An arginine on a helix, set among valines and a glutamate, is the most distinctive residue of the site examined here on a rhodanese-like domain-containing protein from a Chloroflexota bacterium. The binder was an antibody Fv, numbered sequentially along each chain. All structures and all verdicts on binding were predictions, untested by experiment.

Target sequence: MIQEVDLQRAKELIGEGIPIVDVREQRDYDSAHVPGAVHIPLNDILMDTSILPEGDILFVCNVGVTSRVASEMALAAGRANVYNMSDGTKGWVAEGNPVDSA

Starting Fv: VH: QVQLVESGGGVVQPGGSLRLSCAASGFTFSLDYMHWVRQVPGKGLEWVAIIWDDGRSTYYADSVQGRFTISRDNSKKTLFLRMNSLRAEDTAVYYCAKSNFLDLGFDYWGQGTLVTVSS VL: DIQMTQSPSTLSASVGDRVTITCRASQGISIFLAWYQQKPGKAPKLLIYKATDLESGVPSRFSGSGSGTEFTLTITSLQPEDFATYYCQQGEDGFTFGQGTKVEIK

A model of the two together, with the target as the first chain:
């Protein structure tokens, strides 16, 4: 199932060690991303879902819309649980949370 | 037959408020993103806001952030837009539209309701 | 914010012509581009989604191409009902429309 999660729930999941996949274009990822996020552009996921980390995944994009596409694809590929950060990286930054850069 | 019908448009003074409604039929409303898109008569389209299928998450264009609130009532298949602190530049025809989670195109639109902000 | 620039802004054509409209994104949007047709007094109508996919009920003379930052809508053999304004829209980062391309009778 896909769970839409707010920033508080996303932080809890991250603290529990969930793999974070950032599906944005390289430029956005390099500029600022959620710490620990692995960059896998959405188009690569659409072409081959086997490149995703094993287990449950927290997907992130800018505003939570294209990461929902990735979540739907992962679920269709047989994942039991996927999480979509519905506030996105823009929400993460607007709340004042830390970011990494490449 | 998917149908979206907007209502609640009218004339309002700058600084005023207005609430738009969009009645949906012919599809499972609770399984789609819903949007507001506006168009100044004779001009181009400007996306305004999105609300997730469960109604919990929203995202707004910068031009309306903090002034407009999108909401939905899935049991009544109705989308809403509450507009506060209205400005002359908010004058437009307001459309409701839907999209699914995979292709993000707006596949169905209402016919629009006109909002005029003038003193 | 992703800016979408259409060209040309206005295009004059005759019935039977091949028409090409381009849309350029200020940064990559992958395939998340849609094309719309709008006639005066009417709501927009979706023609193409995901850059190339034809919406159900849309005539096969419409086609879309492109990915990344450059996209094209093509009408092969323009028909009288195709005189309208066309918009592109990105869905990669929020939602942004191009300024429109008006296709007029020559």
């Amino acid at each position: 199932m896909i769970q839409e999660v707010d920033l508080q729930r996303a932080k809890e999941l991250i603290g529990e060690g969930i793999p974070i996949v950032d599906v944005r274009e390289q430029r956005d990822y390099d500029s600022a991303h959620v710490p620990g996020a692995v960059h896998i552009p959405l188009n690569d996921i659409l072409m081959d879902t086997s490149i995703l980390p094993e287990g449950d995944i927290l997907f992130v994009c800018n505003v939570g819309v294209t990461s929902r596409v990735a979540s739907e694809m992962a679920l269709a590929a047989g994942r039991a649980n996927v999480y979509n950060m519905s506030d996105g990286t823009k929400g993460w930054v607007a709340e004042g949370n830390p970011v990494d850069s490449a | 037959q998917v149908q979206l019908v907007e209502s609640g448009g009218g004339v309002v003074q700058p600084g005023g408020s207005l609430r738009l409604s969009c009645a949906a039929s012919g599809f499972t409303f609770s399984l789609d993103y819903m949007h507001w898109v506006r168009q100044v008569p004779g001009k181009g389209l400007e996306w305004v806001a999105i609300i997730w299928d469960d109604g919990r998450s929203t995202y707004y264009a910068d031009s309306v952030q903090g002034r407009f609130t999108i909401s939905r009532d899935n049991s009544k298949k109705t989308l809403f837009l509450r507009m506060n602190s209205l400005r002359a530049e908010d004058t437009a025809v307001y459309y409701c539209a839907k999209s699914n989670f995979l292709d993000l195109g707006f596949d169905y639109w209402g016919q629009g309701t006109l909002v005029t902000v003038s003193s | 914010d992703i800016q979408m620039t259409q060209s040309p802004s206005t295009l004059s054509a005759s019935v039977g012509d091949r028409v090409t409209i381009t849309c350029r994104a200020s940064q990559g949007i992958s395939i998340f581009l849609a094309w719309y047709q709008q006639k005066p007094g009417k709501a927009p109508k979706l023609l193409i989604y995901k850059a190339t996919d034809l919406e159900s009920g849309v005539p096969s003379r419409f086609s879309g191409s492109g990915s990344g930052t450059e996209f094209t809508l093509t009408i092969t053999s323009l028909q009288p009902e195709d005189f309208a304004t066309y918009y592109c829209q990105q869905g990669e980062d929020g939602f942004t429309f191009g300024q429109g391309t008006k296709v007029e009778i020559k």

In the starting model, heavy-chain Asp53 formed a salt bridge with that arginine, target Arg68, and heavy-chain Trp52 lay against target Glu4, Gly64, Val65 and Ser86. Light-chain Asp93 hydrogen-bonded to target Asn62 and paired with target Lys90. Each mutant was compared with its parent, the best design up to that point.

## Light-chain F95R

F95R in light-chain CDR3 produced a large predicted loss. Phe95 had rested against target Val65, whereas the arginine mutant could not be placed on the target with confidence. A charged side chain probably suited this nonpolar contact poorly.

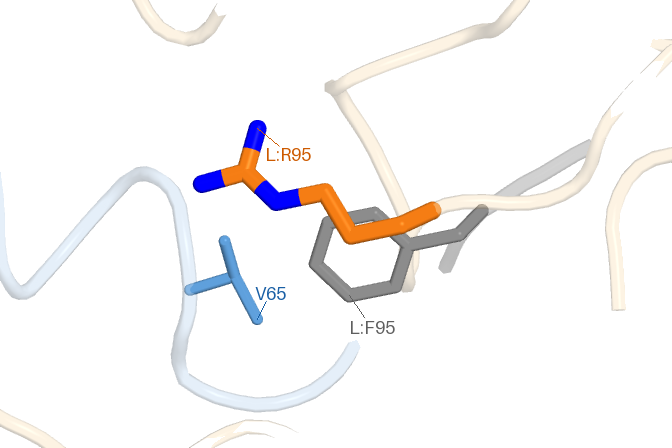
Light-chain F95R near target Val65, with the old side chain in gray, the new one in orange and the target in blue. Here and below, any dashes link polar atoms that lie close in one sampled model; the discussion ignores those that don't recur across predictions.

## Heavy-chain D103R and light-chain E92Y

The D103R/E92Y mutant was far superior by the score and became the parent. Light-chain Glu92 in CDR3 had sat close to the like-charged target Glu25. Tyr92 instead packed against target Arg24, Glu25 and Asp28, hydrogen-bonding to the Glu25 backbone and to Asp28. Light-chain Ser30, Ile31 and Phe32 also gained contacts with target Glu25, Asn43 and Leu46, respectively. Relief of repulsion and better packing plausibly contributed. Heavy-chain position 103 made no stable contact in either form, but its share could not be separated.

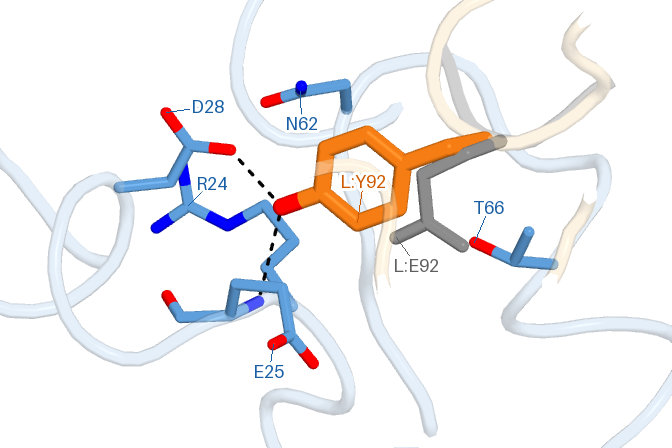
Light-chain E92Y with target Arg24, Glu25, Asp28, Asn62 and Thr66.

## Light-chain Q27E/G91H

A predicted loss followed Q27E/G91H. Gln27 in CDR1 had only grazed target Arg27 and Asp28, and Glu27 brought a negative charge close to Asp28, which was probably unfavorable. His91, like the glycine before it, scarcely reached target Thr66.

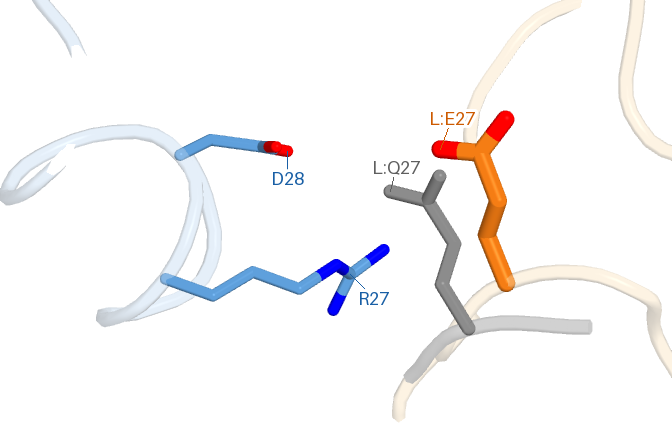
Light-chain Q27E with target Arg27 and Asp28.

## Heavy-chain Y33L and light-chain Y92E

Y33L/Y92E was inferior by the score. Heavy-chain Tyr33 in CDR1 had hydrogen-bonded to target Arg68, while leucine made no lasting contact. Light-chain Glu92 kept the bond to the target Glu25 backbone, but lost the bond to Asp28 and lay near both acidic side chains. Either replacement could have been responsible.

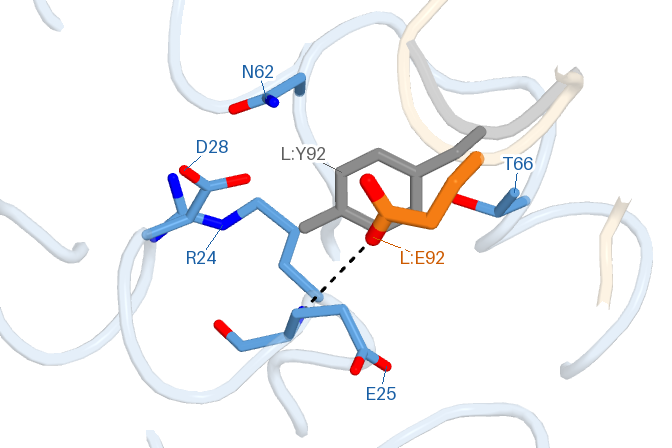
Light-chain Y92E with target Arg24, Glu25, Asp28, Asn62 and Thr66.

## Heavy-chain Y33W and light-chain F32P

Combining Y33W with F32P gave a large predicted loss. Heavy-chain Trp33 packed against target Arg68 in place of the tyrosine's hydrogen bond. Light-chain Phe32 in CDR1 had covered target Leu42 and Leu46, whereas proline merely brushed Thr66, and light-chain Asp93 lost its bond to target Asn62. Uncovering the two leucines was a likely cost, although the tryptophan was not tested alone.

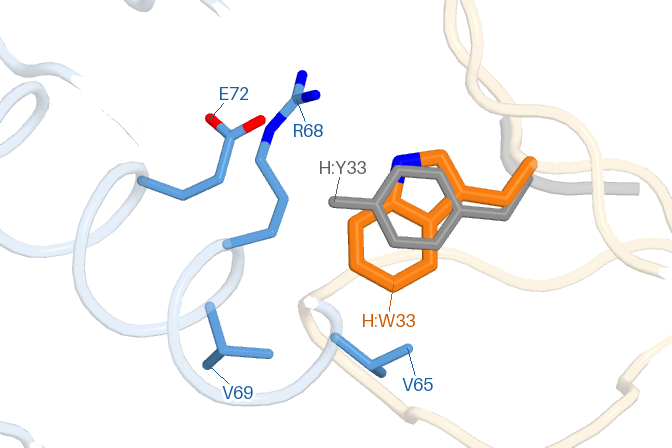
Heavy-chain Y33W with target Val65, Arg68, Val69 and Glu72.

## Heavy-chain F101L and light-chain I29V

F101L/I29V brought a predicted gain, and both replacements were carried forward. In the parent, heavy-chain Phe101 in CDR3 made only marginal contact with target Val69. Leu101 packed against target Arg68, perhaps because the smaller side chain fitted better along the arginine's aliphatic stem. Light-chain position 29 had no consistent contact as either residue, though an indirect effect remained possible.

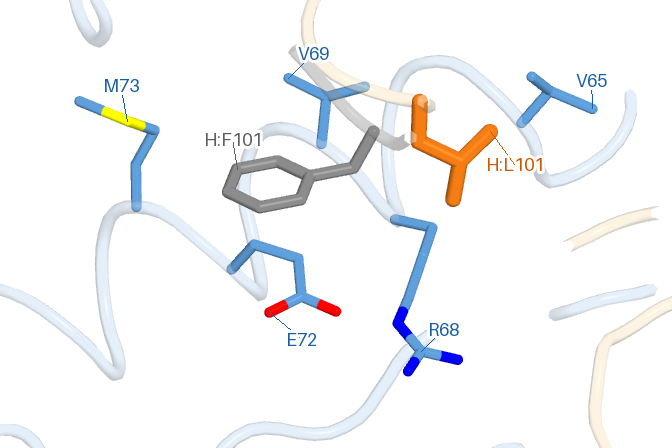
Heavy-chain F101L with target Val65, Arg68, Val69, Glu72 and Met73.

## Heavy-chain L104M

By the score, L104M was inferior to the parent. Leu104 in CDR3 had packed against target Thr66 and Val69, and methionine retained only Val69. The bond from light-chain Asp93 to target Asn62 also disappeared. The branched shape of leucine apparently fitted this helical surface better than an unbranched chain.

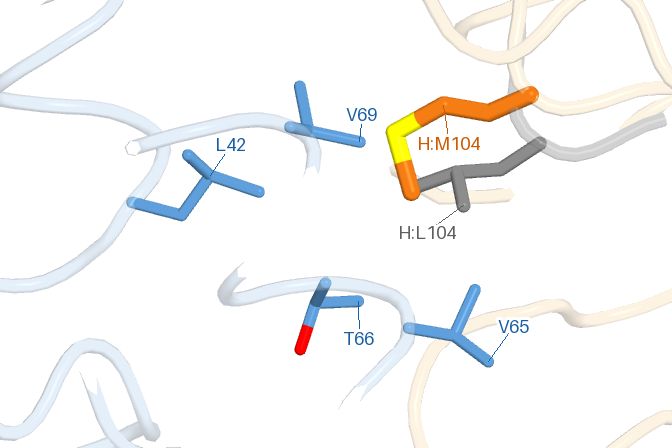
Heavy-chain L104M with target Leu42, Val65, Thr66 and Val69.

## Heavy-chain L104E

With L104E, the predicted loss was large. Glutamate kept neither of the leucine's contacts, and the light chain lost both the packing of Phe32 against target Leu46 and the bond from Asp93 to target Asn62. Together with the methionine result, this suggested that the position needed nonpolar character as well as a suitable shape.

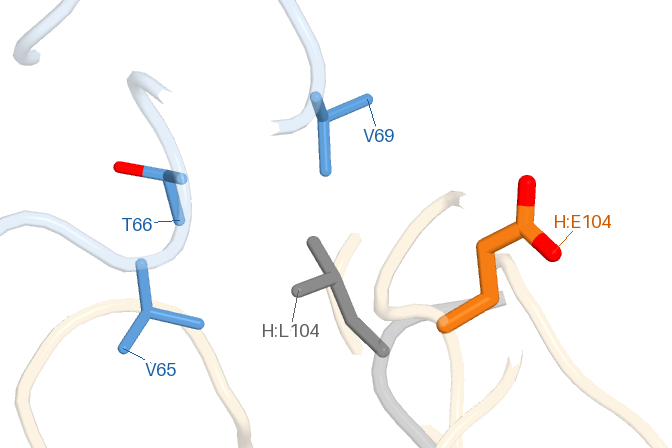
Heavy-chain L104E with target Val65, Thr66 and Val69.

## Light-chain I31V

I31V left the score essentially unchanged, and the parent was retained. Ile31 in CDR1 had packed against target Asn43, which the shorter valine hardly reached. That contact therefore seemed to contribute little.

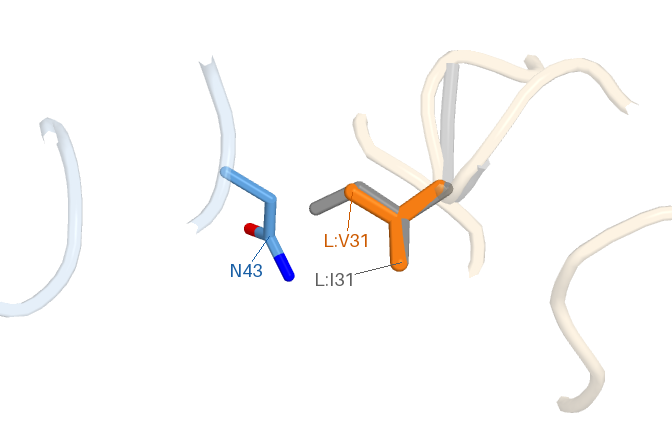
Light-chain I31V with target Asn43.

## Heavy-chain L101D and light-chain G91N

The L101D/G91N mutant was far inferior by the score. Heavy-chain Asp101 kept the packing against target Arg68 and added a salt bridge to it, but also approached the like-charged Glu72. Light-chain Asn91 stayed at the fringe of target Thr66. Elsewhere, heavy-chain Tyr33 lost a bond to target Glu4, heavy-chain Leu104 left Thr66, and light-chain Tyr92 left Arg24. The salt bridge may have been outweighed by repulsion, by crowding where the glycine had been, or by both.

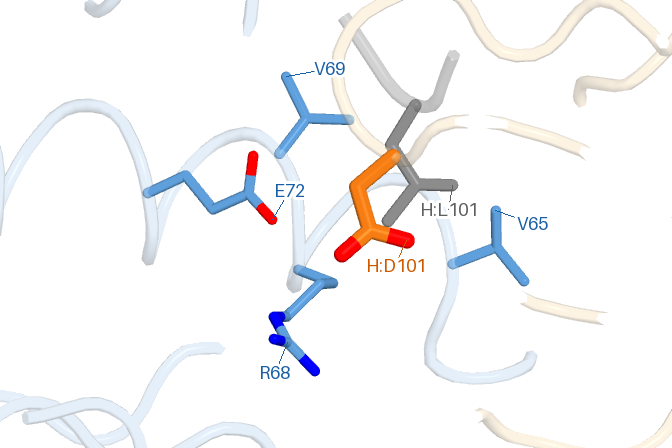
Heavy-chain L101D with target Val65, Arg68, Val69 and Glu72.

## Heavy-chain L101P and light-chain Y92E

A large predicted loss accompanied L101P/Y92E. Heavy-chain Pro101 still lay against target Arg68, although it may have constrained the loop. Light-chain Glu92 found a hydrogen bond to target Asn62, but gave up the tyrosine's contacts with Arg24, Glu25 and Asp28 and placed its charge near Asp28. This again suggested that an acid suited the patch poorly, though the proline confounded the comparison.

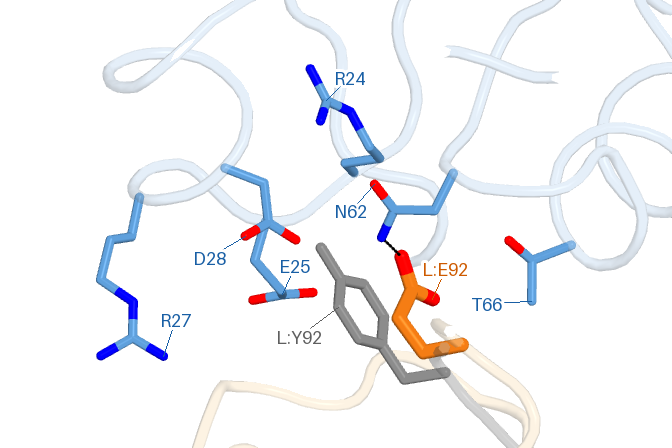
Light-chain Y92E with target Arg24, Glu25, Arg27, Asp28, Asn62 and Thr66.

## Light-chain Q27W/F32N

Q27W/F32N proved inferior by the score. Where Gln27 had just reached target Arg27, tryptophan packed against Arg27 and Asp28 and hydrogen-bonded to the latter. Asn32, however, lost the phenylalanine's contacts with target Leu42 and Leu46, and light-chain Asp93 no longer bonded to Asn62. The lost hydrophobic packing may have outweighed any benefit from the tryptophan.

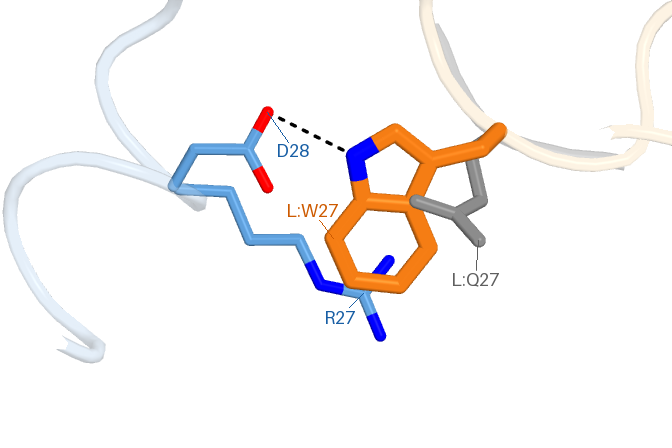
Light-chain Q27W with target Arg27 and Asp28.

## Heavy-chain Y33F

Y33F yielded a predicted gain and became the new parent. Tyr33 had packed against target Arg68 and hydrogen-bonded to both Glu4 and Arg68, while phenylalanine kept only the packing. The hydroxyl was thus dispensable, but the contacts did not explain why its removal helped. Its bonds may not have repaid the cost of stripping water from a polar group.

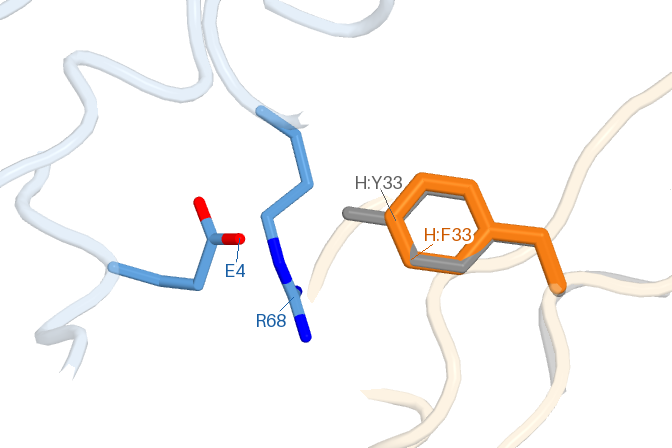
Heavy-chain Y33F with target Glu4 and Arg68.

## Heavy-chain R56I/S99F

The outcome of R56I/S99F was a predicted loss. Neither Arg56 in CDR2 nor Ser99 in CDR3 had made a stable contact. Ile56 made none either, and Phe99 only skimmed target Val65. Heavy-chain Leu101 and Leu104 lost their packing against target Arg68 and Thr66, respectively, and light-chain Gln27 lost a hydrogen bond to target Arg27. The added bulk may have displaced CDR3.

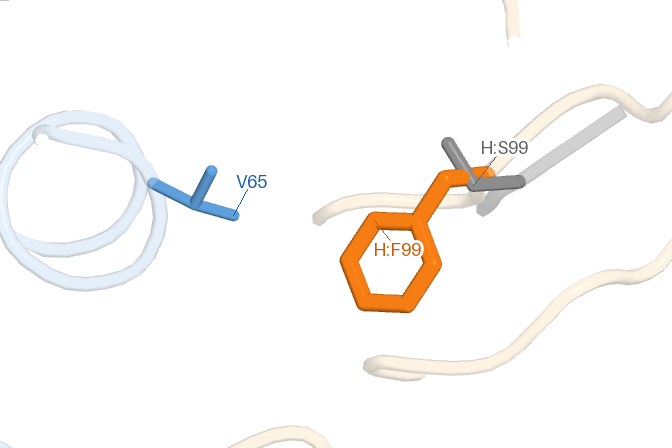
Heavy-chain S99F with target Val65.

## Light-chain S30L

S30L in CDR1 was far inferior by the score. Serine and leucine both packed against target Glu25, but in the mutant, light-chain Gln27 and the Gly28 backbone lost their hydrogen bonds to target Arg27. Heavy-chain Leu104 also left target Thr66, and heavy-chain Asp53 approached the like-charged Glu4. A larger, nonpolar residue beside Glu25 probably shifted the loop, and the Fv with it.

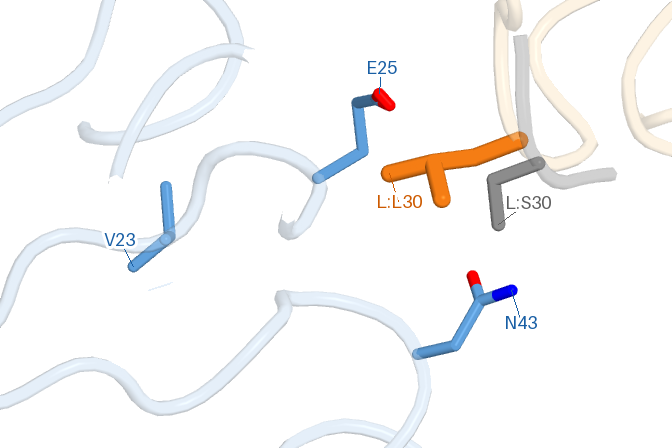
Light-chain S30L with target Val23, Glu25 and Asn43.

## Final design

The best design carried heavy-chain Y33F/F101L/D103R and light-chain I29V/E92Y. It was far superior to the starting Fv by the score, and its interface was predicted with confidence.

Final Fv: VH: QVQLVESGGGVVQPGGSLRLSCAASGFTFSLDFMHWVRQVPGKGLEWVAIIWDDGRSTYYADSVQGRFTISRDNSKKTLFLRMNSLRAEDTAVYYCAKSNLLRLGFDYWGQGTLVTVSS VL: DIQMTQSPSTLSASVGDRVTITCRASQGVSIFLAWYQQKPGKAPKLLIYKATDLESGVPSRFSGSGSGTEFTLTITSLQPEDFATYYCQQGYDGFTFGQGTKVEIK

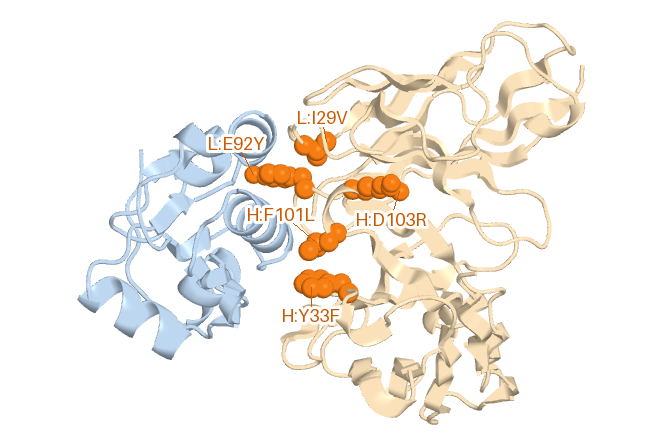
The final complex, with the target in pale blue, the binder in pale orange and side chains that differ from the start as orange spheres.

The predictions favored uncharged packing around target Arg68, supplied by heavy-chain Phe33 and Leu101, alongside the existing salt bridge from Asp53. They also favored leucine at heavy-chain 104 against target Thr66 and Val69, and phenylalanine over arginine at light-chain 95. On the light chain, the favored designs kept a small Ser30 beside target Glu25, Phe32 over target Leu42 and Leu46, and a neutral, hydrogen-bonding Tyr92 against target Arg24, Glu25 and Asp28. The evidence for positions 32, 92 and 101 came only from paired replacements. Heavy-chain Trp52, Ser57 and Tyr59 and light-chain Asp93 held their contacts in the final model but were never varied.

The predictions disfavored acidic side chains near target Glu25, Asp28 or Glu72, charges at the nonpolar contacts, and leucine's bulk at light-chain 30. A new salt bridge or hydrogen bond did not ensure a predicted gain, and mutants that added one while giving up established packing fared worse.